# Shaping a minibinder for an aldo/keto reductase

The target is an oxidoreductase of the aldo/keto reductase family, from Bacillota.

Target sequence: MYDKFINTTIIERRLIMENKFGFGCMRLPMKNDEVDYDEFNQMIDLYMQEGFNYFDTAHGYLGGKSETALRDCLVSRYPRESYVLTNKLTKSFFNSKEDILPLFNEQLQKTGVSYFDYYLMHAQDRENYKHFQKCQAYQAAQELKATGKVKHIGISFHDTANILEMILSEHPEIEIVQIQFNYADFNNPSVESKKVYEVCRKFNKPILVMEPI

Starting minibinder, 74 residues: MTFFELFKEIYKYFKKTGFLEKLKSLSKESREDFIKNMELMLNKKYSDDFSYEEVSFVERFVLVILKIKDKFSF

In silico complex, binder last:
């Protein structure tokens, strides 16, 4: 029974959960130094069949092969509205604000999409943040969002709770905070990781946990 | 408790108990019931911190990640 009144709370909870876990395309199956497209296609199909659709890449992943593999294995095979695609602005690829739009357009071309659902300021810590500020990267991301080519702005974050609080206070335009989850960190619970989570809750920012395959 | 911690606990539990291996030994019809029964058990354990839908999402995400890691080399 799809009773409208019963389903409202479930729909709201599902929307919240849809932004909490993603498929990270940093480490993909390889064959002869290329992404193994047969295996990657099967991974994507299994992931989509199980009801998940959030994918994450960055310009430097696998020397640029991650973005191209997503074009060839996800974007070419699935309707654009059936998946969520996140890309990132990475420090090593820009030295000024003027570098950001050409980089962004290259990322659209390599992935074969006309927009990203999320565009993250990549790997924010106290040192990288200085570079992003110097290059006005947060402003550039807002300009990209205003064009409709970015739906949501976020950060991936790798520092202490105090640094996160400073960044979120300075940039209310941040809509999501990504933290990387990987197997090596399972056995190292830290007071700091809990504090980071608490800051996100305090600022009412959804947290994305990225599982790098 | 955070979603991060919930993911870790369910992941460790499924690895320790061989949940994926048990699931693979079942017929297609029985697999969904087996997943649903585990989901109910996990919801009971974590209901103080998370809704049923939140626990179910994390359970199924853990499961798809384990299926991918089991089937493919990387």
């Amino acid at each position: 029974m799809y009773d409208k009144f019963i389903n409202t709370t479930i729909i709201e909870r599902r929307l919240i959960m849809e932004n909490k876990f993603g498929f990270g395309c940093m480490r993909l199956p390889m064959k002869n130094d290329e992404v193994d497209y047969d295996e990657f296609n099967q991974m994507i199909d299994l992931y989509m069949q199980e009801g998940f659709n959030y994918f994450d890449t960055a310009h430097g992943y696998l020397g640029g092969k991650s973005e191209t593999a997503l074009r060839d294995c996800l974007v070419s095979r699935y309707p654009r509205e059936s998946y969520v695609l996140t890309n990132k602005l990475t420090k090593s690829f820009f030295n000024s604000k003027e570098d950001i739009l050409p980089l962004f357009n290259e990322q659209l071309q390599k992935t074969g999409v006309s927009y990203f659902d999320y565009y993250l300021m990549h790997a924010q810590d106290r040192e990288n943040y200085k570079h992003f500020q110097k290059c006005q990267a947060y402003q550039a991301a807002q300009e990209l969002k205003a064009t409709g080519k970015v739906k949501h702005i976020g950060i991936s974050f790798h520092d202490t709770a105090n640094i996160l609080e400073m960044i979120l206070s300075e940039h209310p335009e941040i809509e999501i905070v990504q933290i990387q989850f990987n197997y090596a960190d399972f056995n190292n619970p830290s007071v700091e990781s809990k504090k980071v989570y608490e800051v996100c809750r305090k600022f009412n920012k959804p947290i994305l946990v990225m599982e790098p395959i | 408790m955070t979603f991060f911690e919930l993911f870790k606990e369910i992941y460790k539990y499924f690895k320790k108990t061989g949940f994926l291996e048990k699931l693979k030994s079942l017929s297609k019809e029985s697999r969904e019931d087996f997943i649903k029964n585990m989901e109910l058990m996990l919801n009971k354990k974590y209901s103080d911190d998370f809704s049923y839908e939140e626990v179910s999402f994390v359970e199924r995400f853990v499961l798809v990640i384990l299926k991918i890691k089991d089937k493919f080399s990387f």

Every structure and every effect on binding described here comes from computational prediction, with nothing measured in the lab.

## The faces of helices 1 and 4

Basically, F61→I pushes predicted binding downward. In the starting design, our first baseline, F61 sits in the binder's helix 4 and rests against the target's F21, Y47 and F52. With isoleucine there, the binder has no reliable modelled position, so there are no new contacts to compare. A flat ring probably fits among those aromatic neighbours in a way that a shorter, branched side chain cannot.

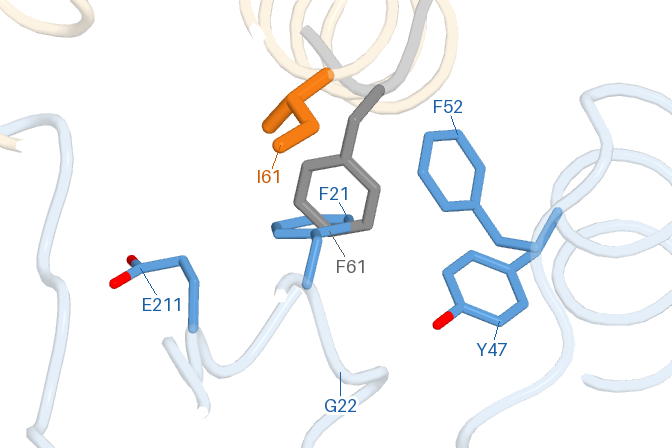
F61→I beside target F21, G22, Y47, F52 and E211, with the old side chain in gray, the new one in orange and the target's residues in blue. In every panel, a dashed line is a polar contact in that particular model; only those that persist from model to model count as bonds in the text.

Let's talk about F4→I. It is predicted to help binding, and it becomes part of the baseline. This helix 1 position touches the target's I179, F181 and V209 both before and after the mutation, so the contacts alone don't explain the gain. Perhaps the more compact isoleucine settles more comfortably against this hydrophobic patch.

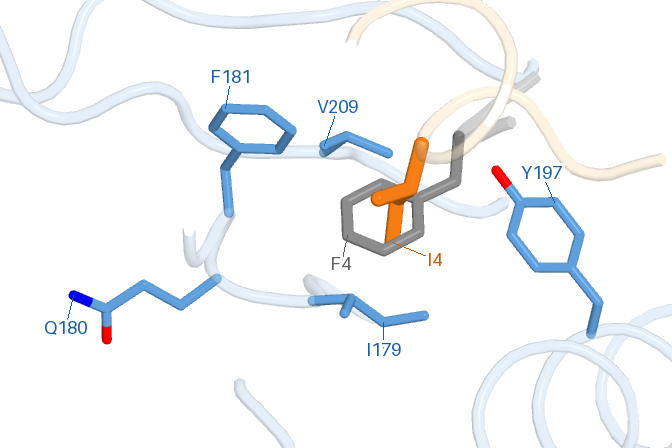
F4→I with target I179, Q180, F181, Y197 and V209.

The I68→L mutant outperforms the baseline in predicted binding, so this mutation is carried forward too. In helix 4, I68 lies against the target's M43, L46 and I213. Leucine keeps M43 and L46 but trades I213 for F23. The two side chains are the same size, but leucine branches farther from the backbone, which may suit both this surface and the binder's own helix.

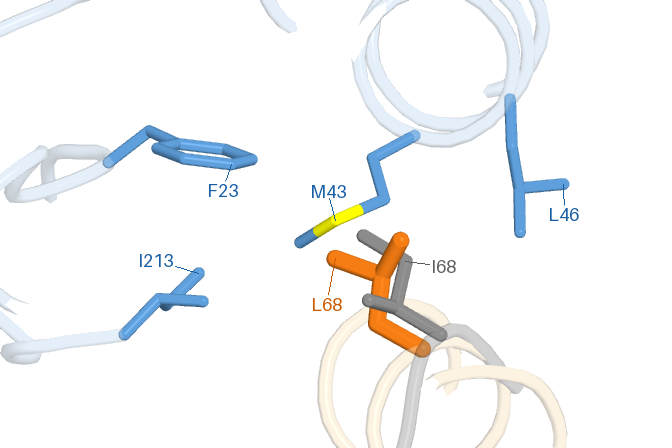
I68→L with target F23, M43, L46 and I213.

Next is K8→P, whose computed binding is far weaker than the baseline's. K8, in the middle of helix 1, leans on the target's F181 and F186, presumably through the hydrocarbon part of its side chain. The proline mutant cannot be placed on the target with confidence. Proline lacks the backbone NH that a helix needs for hydrogen bonding, so it may distort helix 1 as well as removing the lysine's reach.

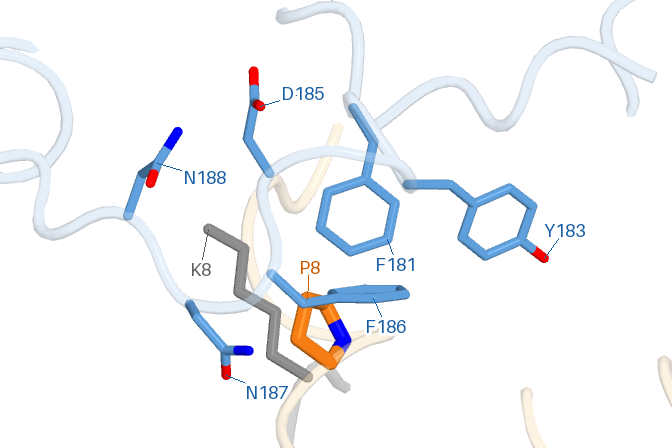
K8→P, with the mutant laid onto the earlier design's pose, near target F181, Y183, D185, F186, N187 and N188.

## The C-terminal tail and nearby helix 4

From what the model says, F74→P likely diminishes binding. F74 is the binder's last residue, in the loop after helix 4, and it touches the target's P29, M43 and I213. Proline holds no lasting contact with the target. Elsewhere, binder F57 picks up target M17 and binder K69 forms a salt bridge with target E211, but these apparently don't make up for the detached tail.

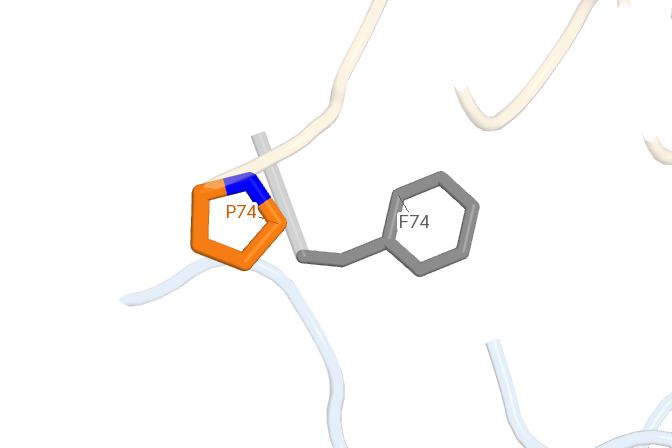
F74→P, with the old binder laid onto the new pose and no target residue close enough to be drawn.

Basically, F74→A sends predicted binding sharply downward. Alanine also lets go of the target's P29, M43 and I213, and the salt bridge from binder K69 to target E211 appears again. A lone methyl group is probably too small to hold the tail against this hydrophobic surface.

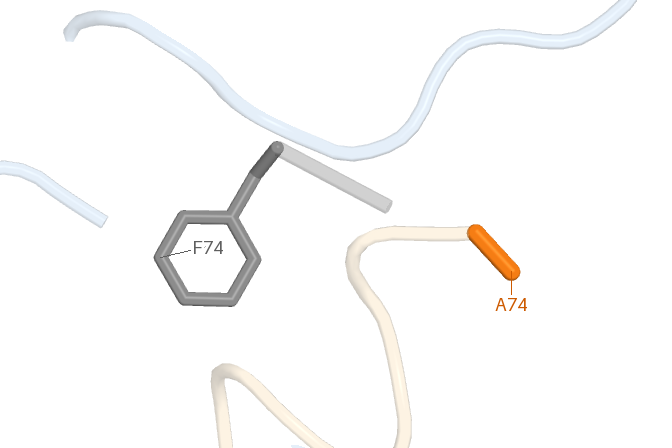
F74→A, with the old binder superposed on the new pose and no target residue near enough to show.

Let's talk about I65→V. It is expected to improve binding, and it joins I4 and L68 in the baseline. I65, in helix 4, touches the target's E211 and I213, while valine, one carbon smaller, touches only I213. The binder also gains packing between its F57 and target N19, and between its K67 and target E50. Drawing a greasy group back from a charged glutamate may let the helix seat better.

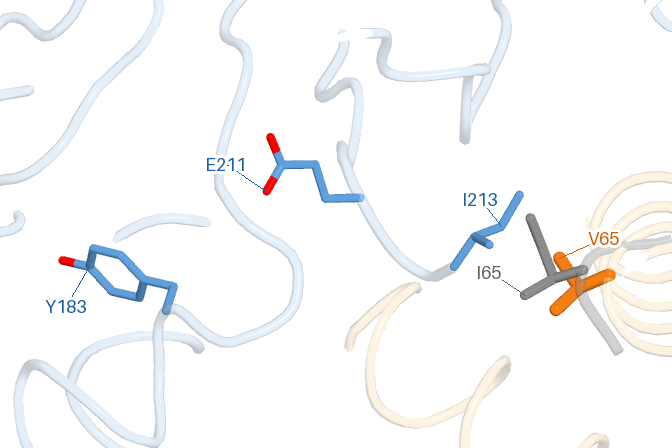
I65→V with target Y183, E211 and I213.

## Helix 1 and the tail

The F3→M mutant underperforms the baseline in modelled binding. Near the start of helix 1, F3 meets the target's K20, F21 and Y197. Methionine keeps the same partners, and binder E54 even gains a salt bridge to target K20, so the contacts don't account for the drop. One possibility is that a rigid ring packs against these aromatic neighbours better than a flexible chain does.

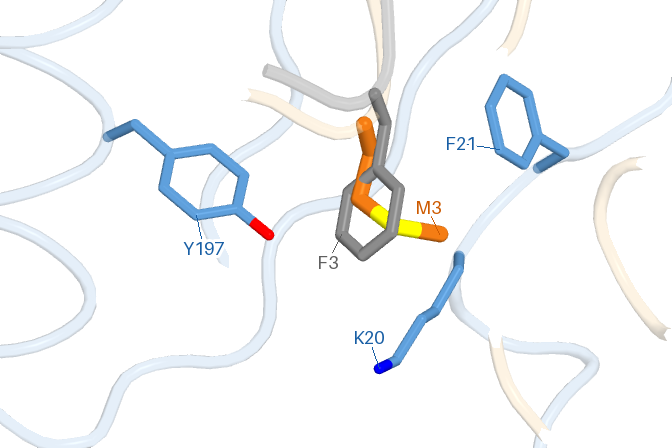
F3→M with target K20, F21 and Y197.

For E5→A, predicted binding is weaker than that of the baseline. In the starting design this helix 1 glutamate forms a salt bridge with target K194, but in the current baseline it only grazes target S190. Alanine makes no consistent contact, the binder shifts on the target, and binder V65 loses target I213. So faint a contact hardly explains the result, and the glutamate's charge may help position the binder indirectly.

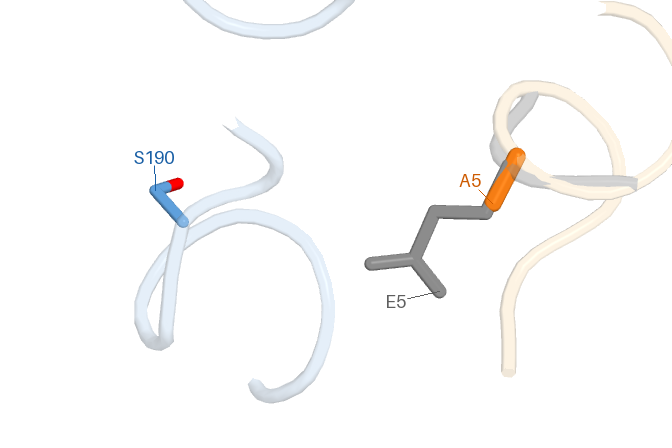
E5→A with target S190.

From what the model says, F74→V likely leaves binding about where it is, and the baseline keeps its phenylalanine. By now F74 touches the target's M43 and I213. Valine holds on to M43 alone, and binder V65 also slips off I213. Proline and alanine, tried on an earlier baseline, both lose the target altogether. Together, these mutants suggest that the tail needs a hydrophobic side chain able to reach M43, though not necessarily an aromatic one.

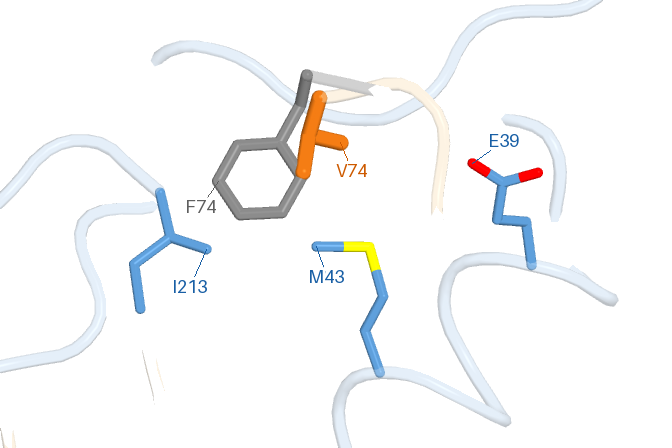
F74→V with target E39, M43 and I213.

Basically, Y11→R nudges its way onto the target and pushes predicted binding downward. Y11, in helix 1, touches the target's Y183 and F186 in the starting design but has no stable contact in the current baseline. Arginine only brushes target F181 and E211, forming no salt bridge, while binder F57 loses target N19 and binder V65 loses target I213. The mutation may unsettle helix 4, perhaps because the tyrosine supports the binder's own packing.

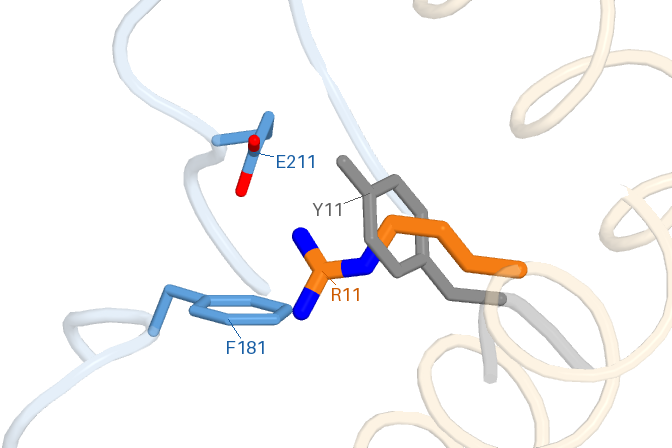
Y11→R with target F181 and E211.

## Helix 4 along the target's F21, Y47 and F52

Let's talk about F57→V. It is predicted to hurt binding badly. F57, in helix 4, spans the target's N19, K20, F21 and F52, whereas valine reaches only M17 and F21. The binder shifts, and helix 1 feels it: binder F3 and F7 both lose target F21, K8 loses target F181, and F7 and K8 pick up target F186. The large ring seems to help hold both helices in place.

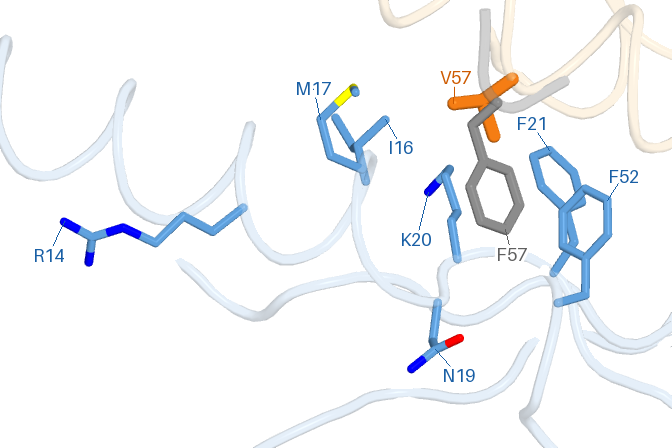
F57→V with target R14, I16, M17, N19, K20, F21 and F52.

The V64→R mutant falls far short of the baseline in predicted binding. V64, in helix 4, tucks against the target's Y47, E50 and F52. Arginine could in principle pair with E50, but the prediction finds no dependable binding arrangement for this mutant. Most likely a long, charged side chain cannot fit where a small hydrophobic one meets the two aromatic rings.

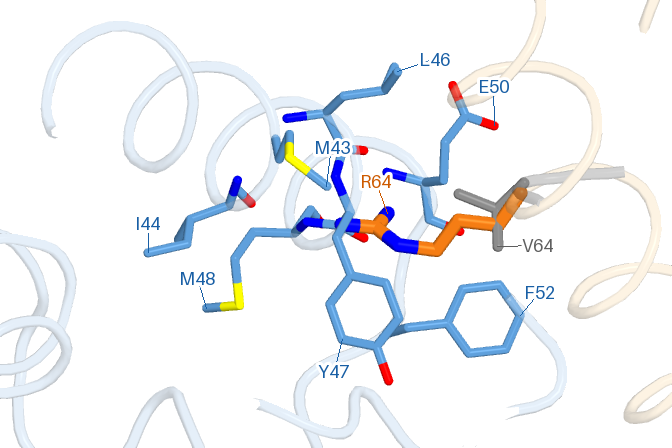
V64→R, with the mutant laid onto the earlier design's pose, near target M43, I44, L46, Y47, M48, E50 and F52.

With F61→W, computed binding is much weaker than the baseline's. In the current baseline, F61 nestles among the target's F21, G22, Y47, F52 and P212. Tryptophan keeps only F21 and P212, and the binder moves. Binder R60 gains a hydrogen bond to the backbone of target E50, but binder F3 loses target K20 and F21, and binder F7 loses F21 too. Since the smaller isoleucine also fares worse, this pocket appears closely matched to phenylalanine's size and shape.

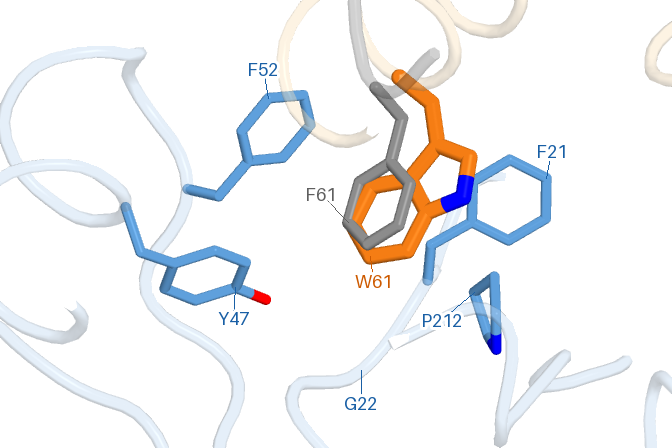
F61→W with target F21, G22, Y47, F52 and P212.

From what the model says, F57→K likely weakens binding. Lysine keeps target F21 but gives up N19, K20 and F52, and the binder again shifts. New contacts form from binder F3, K8 and V65 to target N19, F186 and E211, respectively. Meanwhile binder F3 loses target K20, I4 loses target V209, and F7 loses target F21. The drop is smaller than with valine, but neither side chain appears able to replace the ring's broad surface.

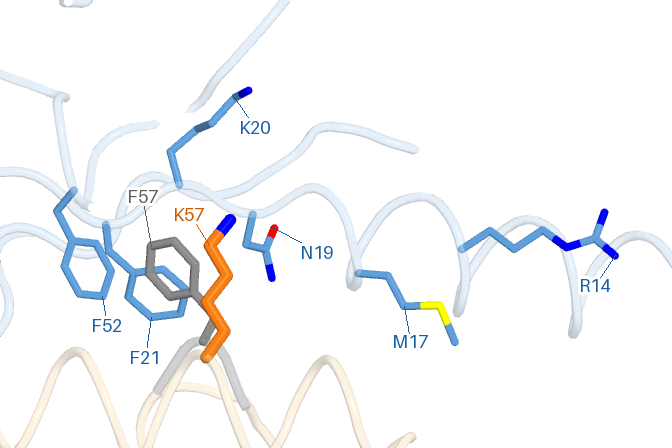
F57→K with target R14, M17, N19, K20, F21 and F52.

## What this target wants from a binder

The best design overall carries F4→I/I65→V/I68→L. It is predicted to bind far better than the starting design, with a confidently modelled interface.

Final sequence: MTFIELFKEIYKYFKKTGFLEKLKSLSKESREDFIKNMELMLNKKYSDDFSYEEVSFVERFVLVVLKLKDKFSF

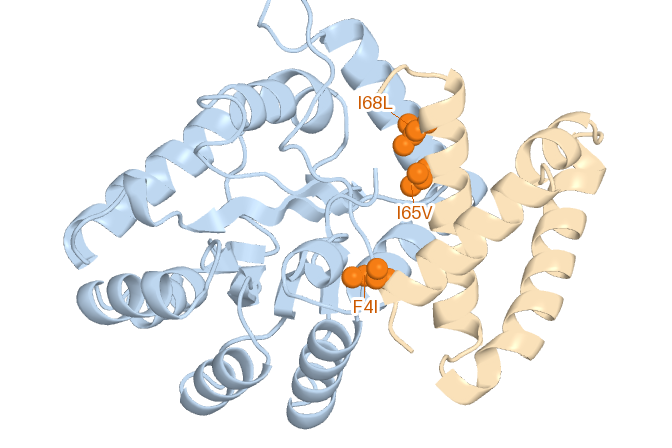
The whole final complex, with the target in pale blue, the binder in pale orange and the side chains that differ from the start as orange spheres.

The predictions favor a largely hydrophobic interface built on helices 1 and 4. At its centre, binder F3, F7, F57, V58 and F61 gather around the target's F21, and F57 and F61 also reach target F52. Phenylalanine beats every alternative tried at binder positions 3, 57 and 61.

Around that centre, the predictions favor compact aliphatic side chains on the binder: isoleucine at 4 against target F181 and V209, valine at 64 against Y47 and F52, valine at 65 against I213, and leucine at 68 against M43, L46 and I213. The tail's F72 and F74 cover target M43, with valine a comparable option at 74. Binder K67 adds a salt bridge to target E50, though no mutant tests its value.

The predictions argue against proline at binder position 8, proline or alanine at 74, a positive charge at 57 or 64, and a smaller or larger substitute for F61. They also favor keeping binder E5 and Y11, whose replacement lowers computed binding even though they make little or no direct contact with the target.